# Reading binder substitutions against a DUF305 protein

The target is a DUF305 domain-containing protein from Oricola cellulosilytica: MMSGMASMMTGGGNMDMMGGNAGGMEAMAGSMPRPKGDQGPSSMAFSAANADMHRAMDFVYSGDADVDFARAMIAHHEGAIAMAKIALEHGADPEILELAANVVSAQGQEVEFMKAWLAKNGQ

The starting design is an 89-residue minibinder: MSKIILSVLQIAIKAHRQIHHKDVKGAAKTIKEYKKAAKANSGHPAHGLMKKILATLQKALKALKAKDDKKTKKLEKKLRALLREFIHA

Here is the predicted structure of the unmutated complex.
Amino acid sequence: MMSGMASMMTGGGNMDMMGGNAGGMEAMAGSMPRPKGDQGPSSMAFSAANADMHRAMDFVYSGDADVDFARAMIAHHEGAIAMAKIALEHGADPEILELAANVVSAQGQEVEFMKAWLAKNGQ
Amino acid sequence: MSKIILSVLQIAIKAHRQIHHKDVKGAAKTIKEYKKAAKANSGHPAHGLMKKILATLQKALKALKAKDDKKTKKLEKKLRALLREFIHA
Repeated sequence: MMSGMASMMTGGGNMDMMGGNAGGMEAMAGSMPRPKGDQGPSSMAFSAANADMHRAMDFVYSGDADVDFARAMIAHHEGAIAMAKIALEHGADPEILELAANVVSAQGQEVEFMKAWLAKNGQ
Repeated sequence: MSKIILSVLQIAIKAHRQIHHKDVKGAAKTIKEYKKAAKANSGHPAHGLMKKILATLQKALKALKAKDDKKTKKLEKKLRALLREFIHA
């Protein structure tokens, strides 16, 4: 068990990793051991992406709204991009696939902008 | 996913949506755009896969024009499998 695994212990509510037969999910850093309901590959991927996004968005605000917005929105967009890639991998409906590809493209550009802005502003 | 793969993928998925909704004119135009984008990237390692996607799009449009719904749906399934392969290129 790695020292960084403490965040995994908080995923999935009431210590599900401690009491459940979660299989190989226990080794994944920063993800919930399993989703509520469906446990197929896409649902496992969505649950992990959701957990990662919430962990990344849970940071101490500086009080500078420009900085805090950029930092929060990078985390949010990286989570949305991860979920869009999951939809591209597992989805079948062309309208959803098109939306997902557009999310990757547009939000990827926004992440690039916000990272550059933060770097330019000493962050 | 590289910007080249993503840009070519977006055109292919748009054509897929148009075929799915029986938009023959839109699909024909978008497949033409796809062909140009694939040709512009003939040196890319995934160019062979770009060509397989093009061939599948062209066959699906032909089946759609012939109103062969069963064959169109089968080709859409093949297209999705190729697109999944392409997102990893």

The site is mostly helical. It combines nonpolar target residues (L88, P94, L97, A101, V104) with glutamates (E89, E95, E98, E112) and a short loop at G91 and A92. Binder helix 1 runs along the stretch from P94 to E112, while helix 4 meets L88, E89 and the loop.

All structures and outcomes here are computed, and none has been checked by experiment. Each trial is compared with the parent sequence, the best design up to that point, and its substitutions are carried forward only if they improve on it.

## Trial 1: Q10S+H16L

The calculation disfavors Q10S+H16L. In the parent sequence, binder Q10 lies against target A101 and hydrogen bonds to N102, while binder H16 rests on target P94. Serine has less reach than glutamine, and leucine replaces a flat ring with a branched chain. The variant cannot be placed reliably on the target, so its contacts are unknown, and either change could be responsible.

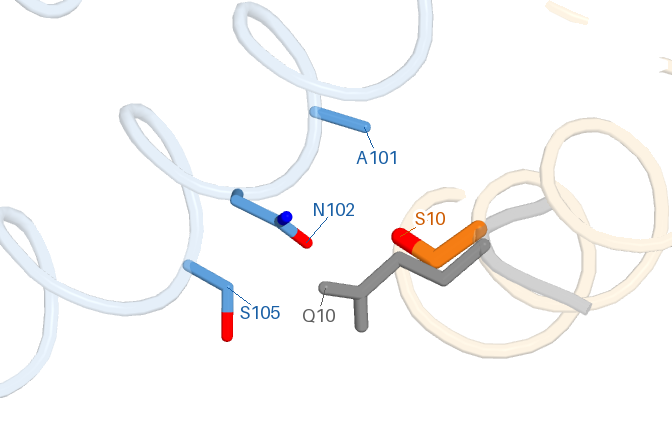
Q10S near A101, N102 and S105, with the old side chain in gray, the new one in orange and target residues in blue. The close-ups each come from a single predicted structure, whose polar contacts are dashed; the description keeps to bonds found in a majority of the models.

## Trial 2: K3E+L9Q

K3E+L9Q is strongly disfavored. Binder K3 forms a salt bridge with target E112, and binder L9 makes a nonpolar contact with target L88. No dependable complex emerges for the variant. Glutamate could repel E112, and glutamine is a polar partner for a leucine, but the two effects cannot be separated.

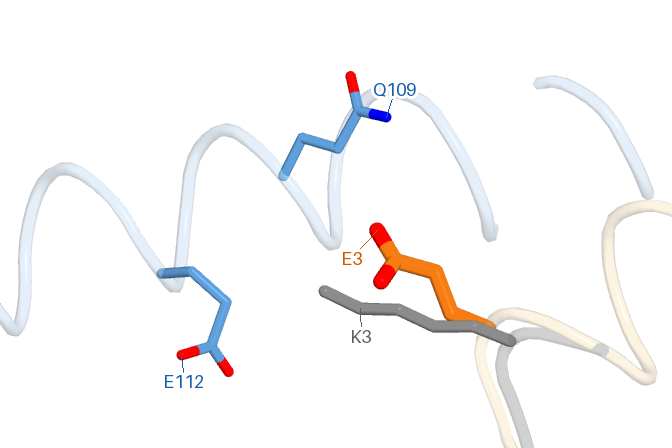
K3E with target Q109 and E112.

## Trial 3: K14W+R84N

K14W+R84N also falls far below the parent sequence. Binder K14 only grazes target E98, whereas binder R84 lies along target E89 and hydrogen bonds to the backbone of E89 and G91. The variant's placement is uncertain. Asparagine is probably too short to reach that backbone, and the pair also removes two positive charges facing an acidic surface.

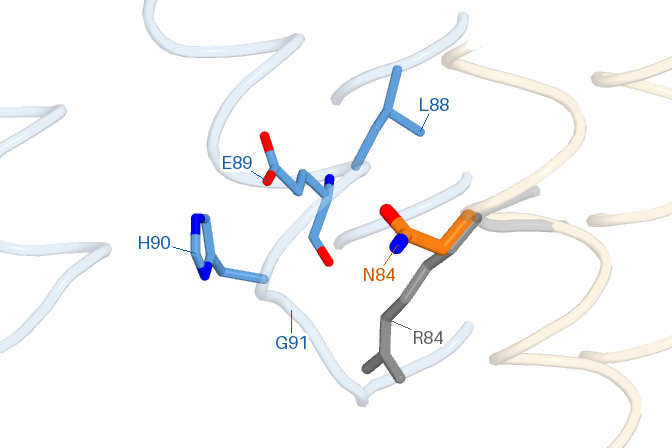
R84N beside target L88, E89, H90 and G91.

## Trial 4: I13W

On its own, I13W is heavily disfavored by the calculation. Binder I13 sits against target L97 and E98, in the middle of the helix 1 contact face. With tryptophan there, no clear binding geometry is predicted. A likely reading is that the space suits a compact side chain and a large indole holds the helices apart.

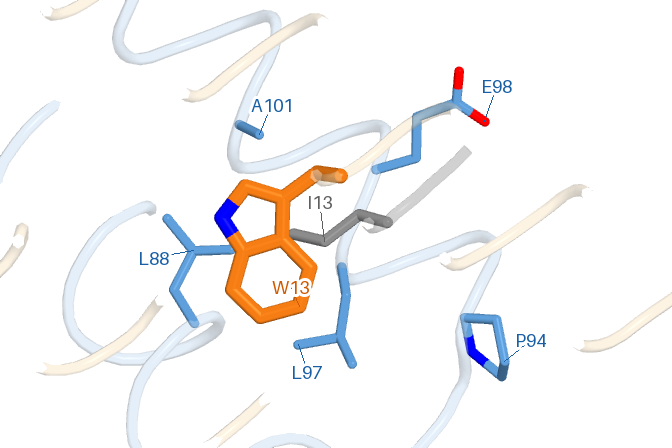
I13W among target L88, P94, L97, E98 and A101.

## Trial 5: L6M+Q10S

The calculation weighs heavily against L6M+Q10S. Binder L6 covers target V104 and S105, one helical turn from where Q10 meets A101 and N102. The variant lacks a trustworthy placement. It fares worse than the other Q10S pair, which hints that flexible methionine is a poor stand-in for L6, although neither substitution is tested alone.

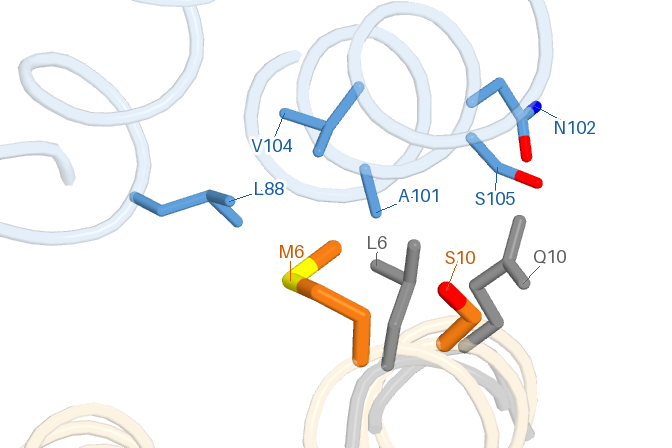
L6M and Q10S facing target L88, A101, N102, V104 and S105.

## Trial 6: K14E

K14E is disfavored. Binder K14 has only a marginal contact with target E98, yet replacing it leaves the complex poorly defined. Charge offers a plausible explanation, since glutamate puts a negative group near E98. A residue at the rim can matter through electrostatics even when it buries little surface.

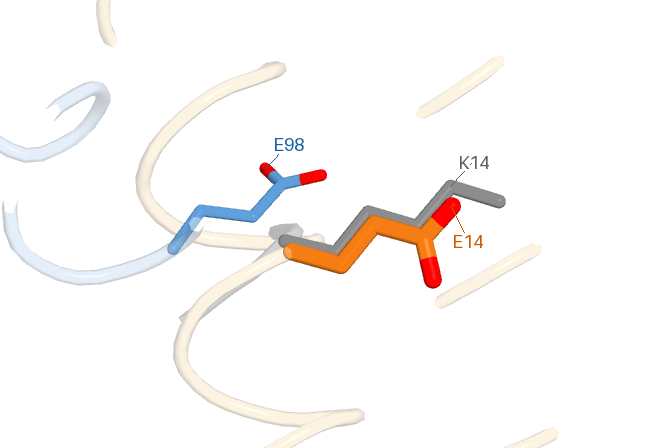
K14E next to target E98.

## Trial 7: H20M

H20M comes out behind the parent sequence. Methionine keeps the contact that binder H20 makes with target P94. On helix 4, binder R80 leaves target A92 and hydrogen bonds to the backbone of L88 and G91, while binder I87 loses touch with target E89. A ring may suit the proline better at this position, but these mixed changes do not clearly explain the loss.

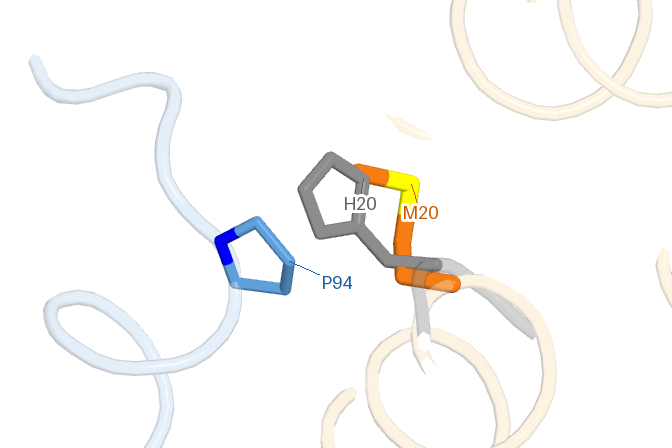
H20M against target P94.

## Trial 8: H16Y+R17Q

For H16Y+R17Q, the calculation is sharply unfavorable. Binder H16 touches target P94, while binder R17 stretches across P94, E95 and E98 and forms a salt bridge with E98. The variant has no reliable bound arrangement. Neutral, shorter glutamine cannot keep that salt bridge, which makes R17Q a reasonable suspect, but the effect of the tyrosine is unknown.

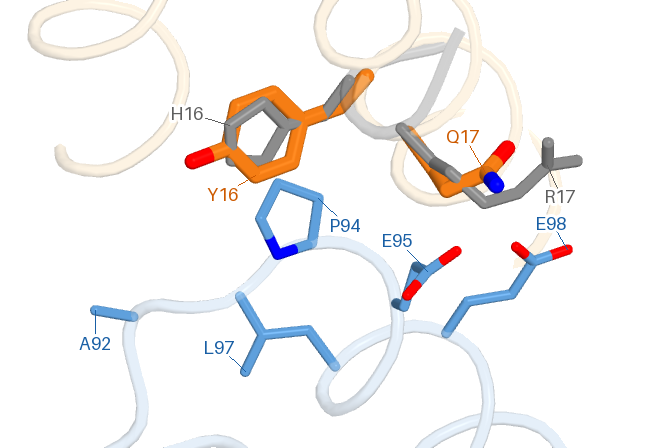
R17Q and H16Y with target A92, P94, E95, L97 and E98.

## Trial 9: Q10K+H16A

Q10K+H16A is disfavored as well. Lysine brings a charge to the spot where binder Q10 meets target A101 and N102, and alanine removes the ring that binder H16 sets against target P94. The new contacts cannot be read with confidence. Either lost cover over the proline or a charge beside nonpolar A101 could account for the result.

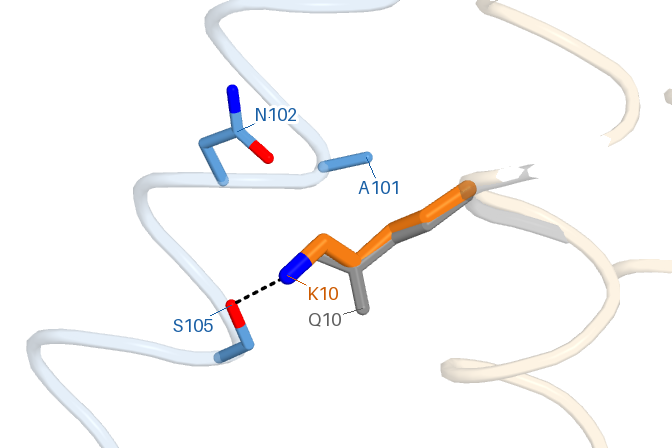
Q10K near target A101, N102 and S105.

## Trial 10: I19V+H21N

The calculation is essentially indifferent to I19V+H21N, so the parent sequence stays. Neither isoleucine nor valine at binder position 19 makes a lasting contact with the target. At position 21, asparagine keeps the histidine's hydrogen bond to target E95 but gives up its packing against that residue. This suggests that a hydrogen bond donor is enough here.

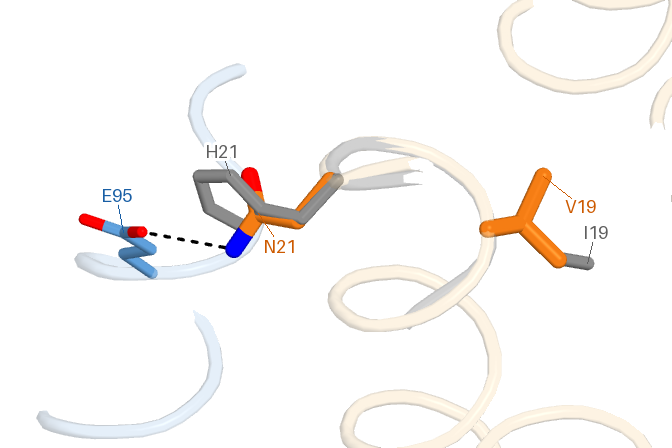
H21N and I19V, shown with target E95.

## Trial 11: E76R

E76R is neither favored nor disfavored and is not kept. Both side chains at binder position 76 only brush target P94. Elsewhere, binder Q10 gains a hydrogen bond to target S105, and R80 trades its A92 contact for bonds to the backbone of L88 and G91. Binder R84 loses its packing against E89 and its bond to G91. These gains and losses may simply cancel.

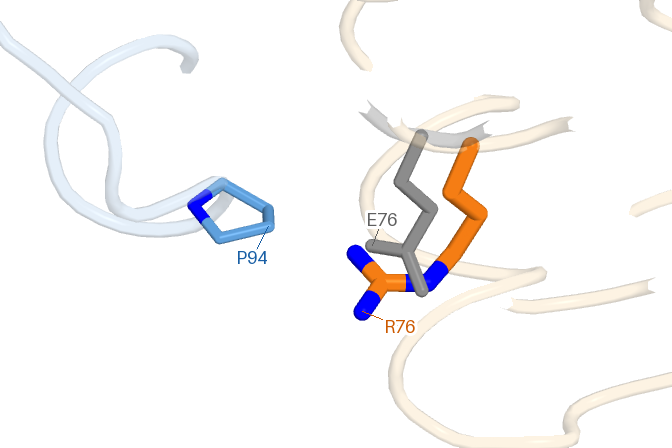
E76R near target P94.

## Trial 12: E76R+H88V

E76R+H88V is disfavored by the calculation. Binder H88 lies against target E89 and hydrogen bonds to it, whereas position 76 stays peripheral in the parent sequence. The variant's position on the target is unresolved. Because E76R alone is neutral, H88V is the likely cause, perhaps because a valine side chain offers the glutamate no hydrogen bond.

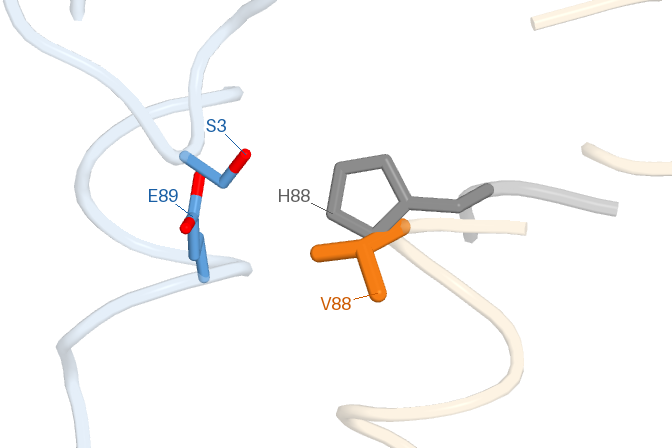
H88V with target S3 and E89.

## Trial 13: L6Y

L6Y is disfavored by a wide margin. Binder L6 fits against target V104 and S105, and with tyrosine the prediction settles on no convincing complex. A longer, rigid ring with a polar tip may not fit this patch. Together with the pair containing L6M, this points to a preference for leucine's particular shape.

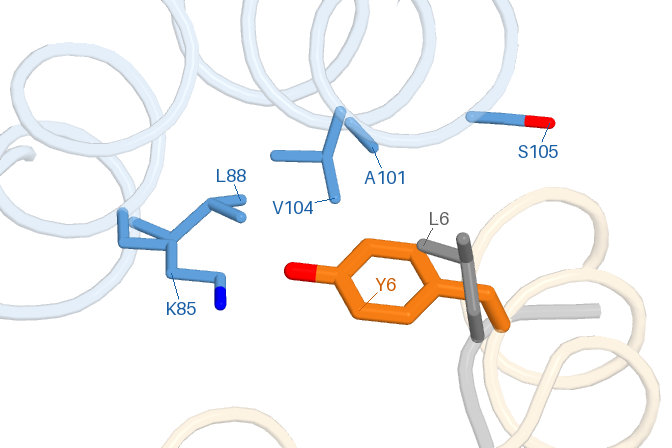
L6Y among target K85, L88, A101, V104 and S105.

## Trial 14: H16M

The calculation favors H16M, and the variant becomes the parent sequence. Like histidine, methionine at binder position 16 contacts target P94, but its less polar side chain may suit the proline better. Binder R80 moves off target A92 to hydrogen bond with the backbone of L88, E89 and G91, while R84 loses its bond to G91. Similar R80 shifts accompany H20M and E76R without benefit, so that shift is not a sufficient explanation.

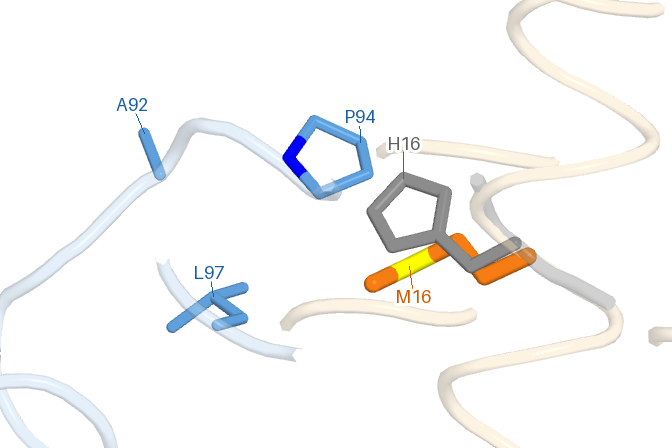
H16M beside target A92, P94 and L97.

## Trial 15: R17P+H20Y

Against the new parent sequence, R17P+H20Y is strongly disfavored. Binder R17 spans target P94, E95 and E98, and H20 also touches P94. The variant's binding geometry is uncertain. Proline eliminates the salt bridge to E98 and, lacking a backbone NH, tends to break a helix. That is a plausible cause, though tyrosine may contribute.

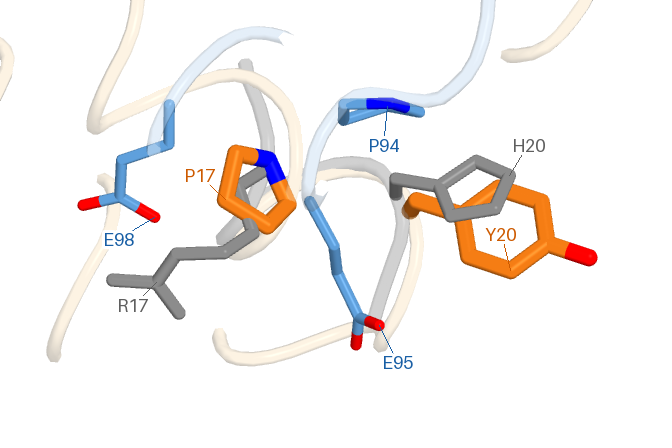
R17P and H20Y, with the variant overlaid on the earlier design's pose, near target P94, E95 and E98.

## Trial 16: Q10I

Q10I leaves the calculation about level and is not carried forward. Isoleucine at binder position 10 keeps the contact with target A101 but loses the hydrogen bond to N102. That bond appears dispensable, at least when a nonpolar side chain covers A101. Its loss alone is therefore a weak explanation for the earlier results with serine and lysine.

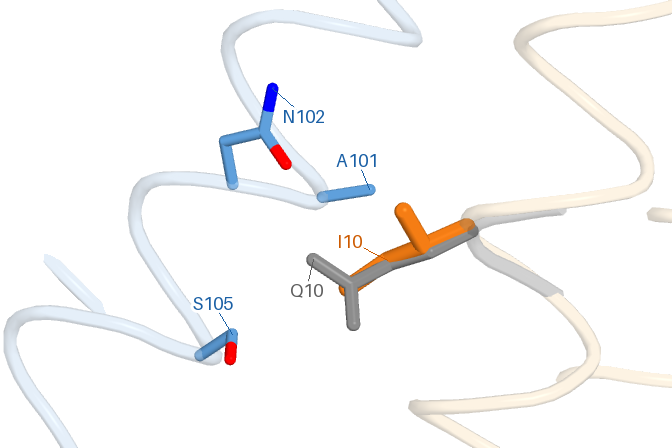
Q10I facing target A101, N102 and S105.

## Trial 17: S7A+M16W

S7A+M16W is strongly favored by the calculation, and both substitutions enter the parent sequence. Binder position 7 has no persistent target contact as serine or alanine. At position 16, tryptophan keeps the contact with target P94 and extends to L97. The broad indole plausibly covers more nonpolar surface, while alanine may stabilize helix 1, and neither is tested alone. Leucine, tyrosine and alanine at position 16 appear only in disfavored pairs, so their own merits remain unknown.

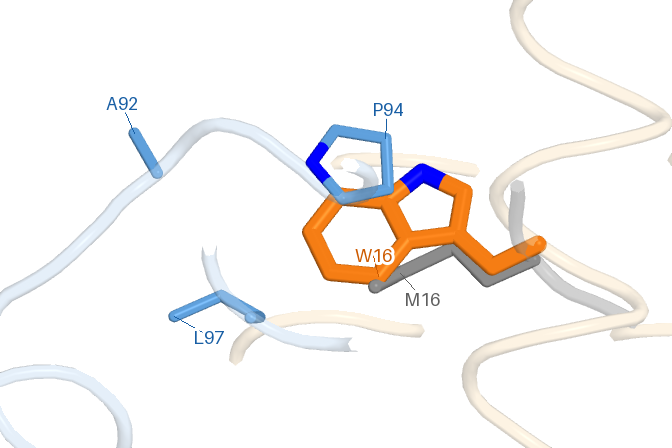
M16W with target A92, P94 and L97.

## Trial 18: R84Y

With R84Y, the calculation turns unfavorable. Tyrosine at binder position 84 still lies against target E89, but the arginine's hydrogen bond to the E89 backbone disappears, as does the contact between binder I87 and E89. Arginine's long, positive side chain seems better suited to this acidic helix end, consistent with the pair containing R84N.

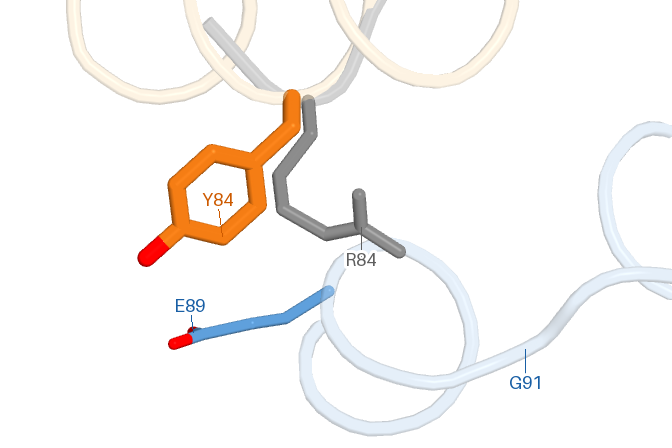
R84Y near target E89 and G91.

## Trial 19: K3R

K3R makes no appreciable difference to the calculation and is not kept. Binder K3 forms a salt bridge with target E112, whereas arginine holds no consistent target contact. The bridge therefore seems to contribute little, and the loss with K3E+L9Q more likely reflects charge reversal, the polar residue at position 9, or both.

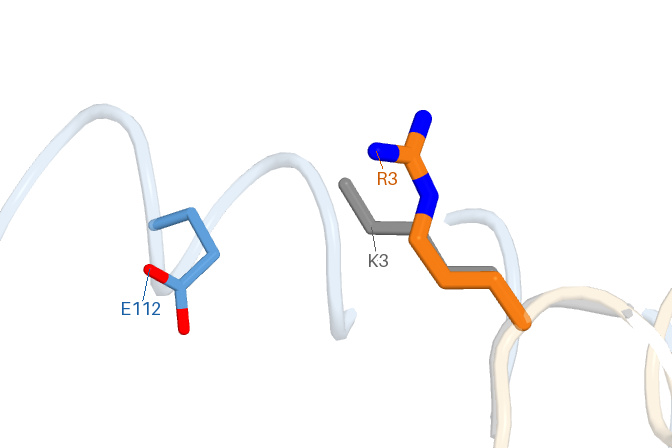
K3R with target E112.

## What this target wants from a binder

The best design comes from trial 17 and differs from the start by S7A+H16W: MSKIILAVLQIAIKAWRQIHHKDVKGAAKTIKEYKKAAKANSGHPAHGLMKKILATLQKALKALKAKDDKKTKKLEKKLRALLREFIHA

It is strongly favored over the starting design, and its interface is predicted with confidence. In this model, binder K14 also rests against target E98, and R80 against L97.

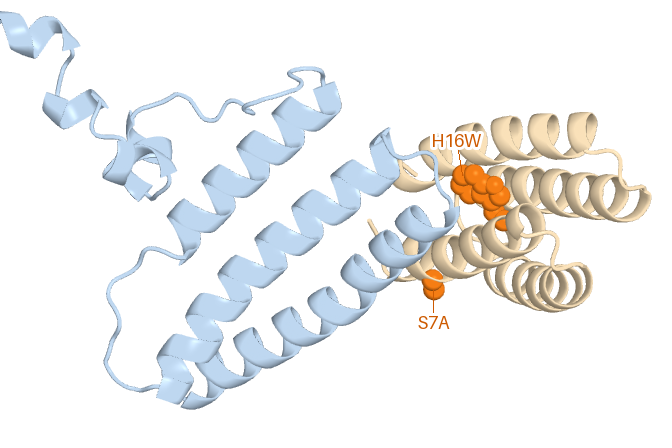
The whole final complex, with the target in pale blue, the binder in pale orange and side chains that differ from the start as orange spheres.

The predictions favor a nonpolar stripe on binder helix 1 with side chains matched to the available space: leucine at 6 against target V104 and S105, leucine at 9 against L88, and isoleucine at 13 against L97 and E98. Position 16 accepts more bulk, and the best design has tryptophan there across P94 and L97. Histidine is preferred to methionine at 20, while position 10 takes glutamine or isoleucine over A101.

Around that stripe, the predictions favor positive charges and hydrogen bond donors. Binder K14 and R17 face target E98, and H21 or asparagine serves E95. On helix 4, R80 and R84 bond to the target backbone around E89, H88 bonds to E89, and I87 lies against L88 and E89. Positions 3, 19 and 76 tolerate some change without predicted gain.

Single substitutions argue against large aromatics at 6 and 13, glutamate at 14 and tyrosine at 84. With less certainty, because the evidence comes from pairs, the predictions also discourage a negative charge at 3, a polar residue at 9, replacing R17 and removing the donor at 88.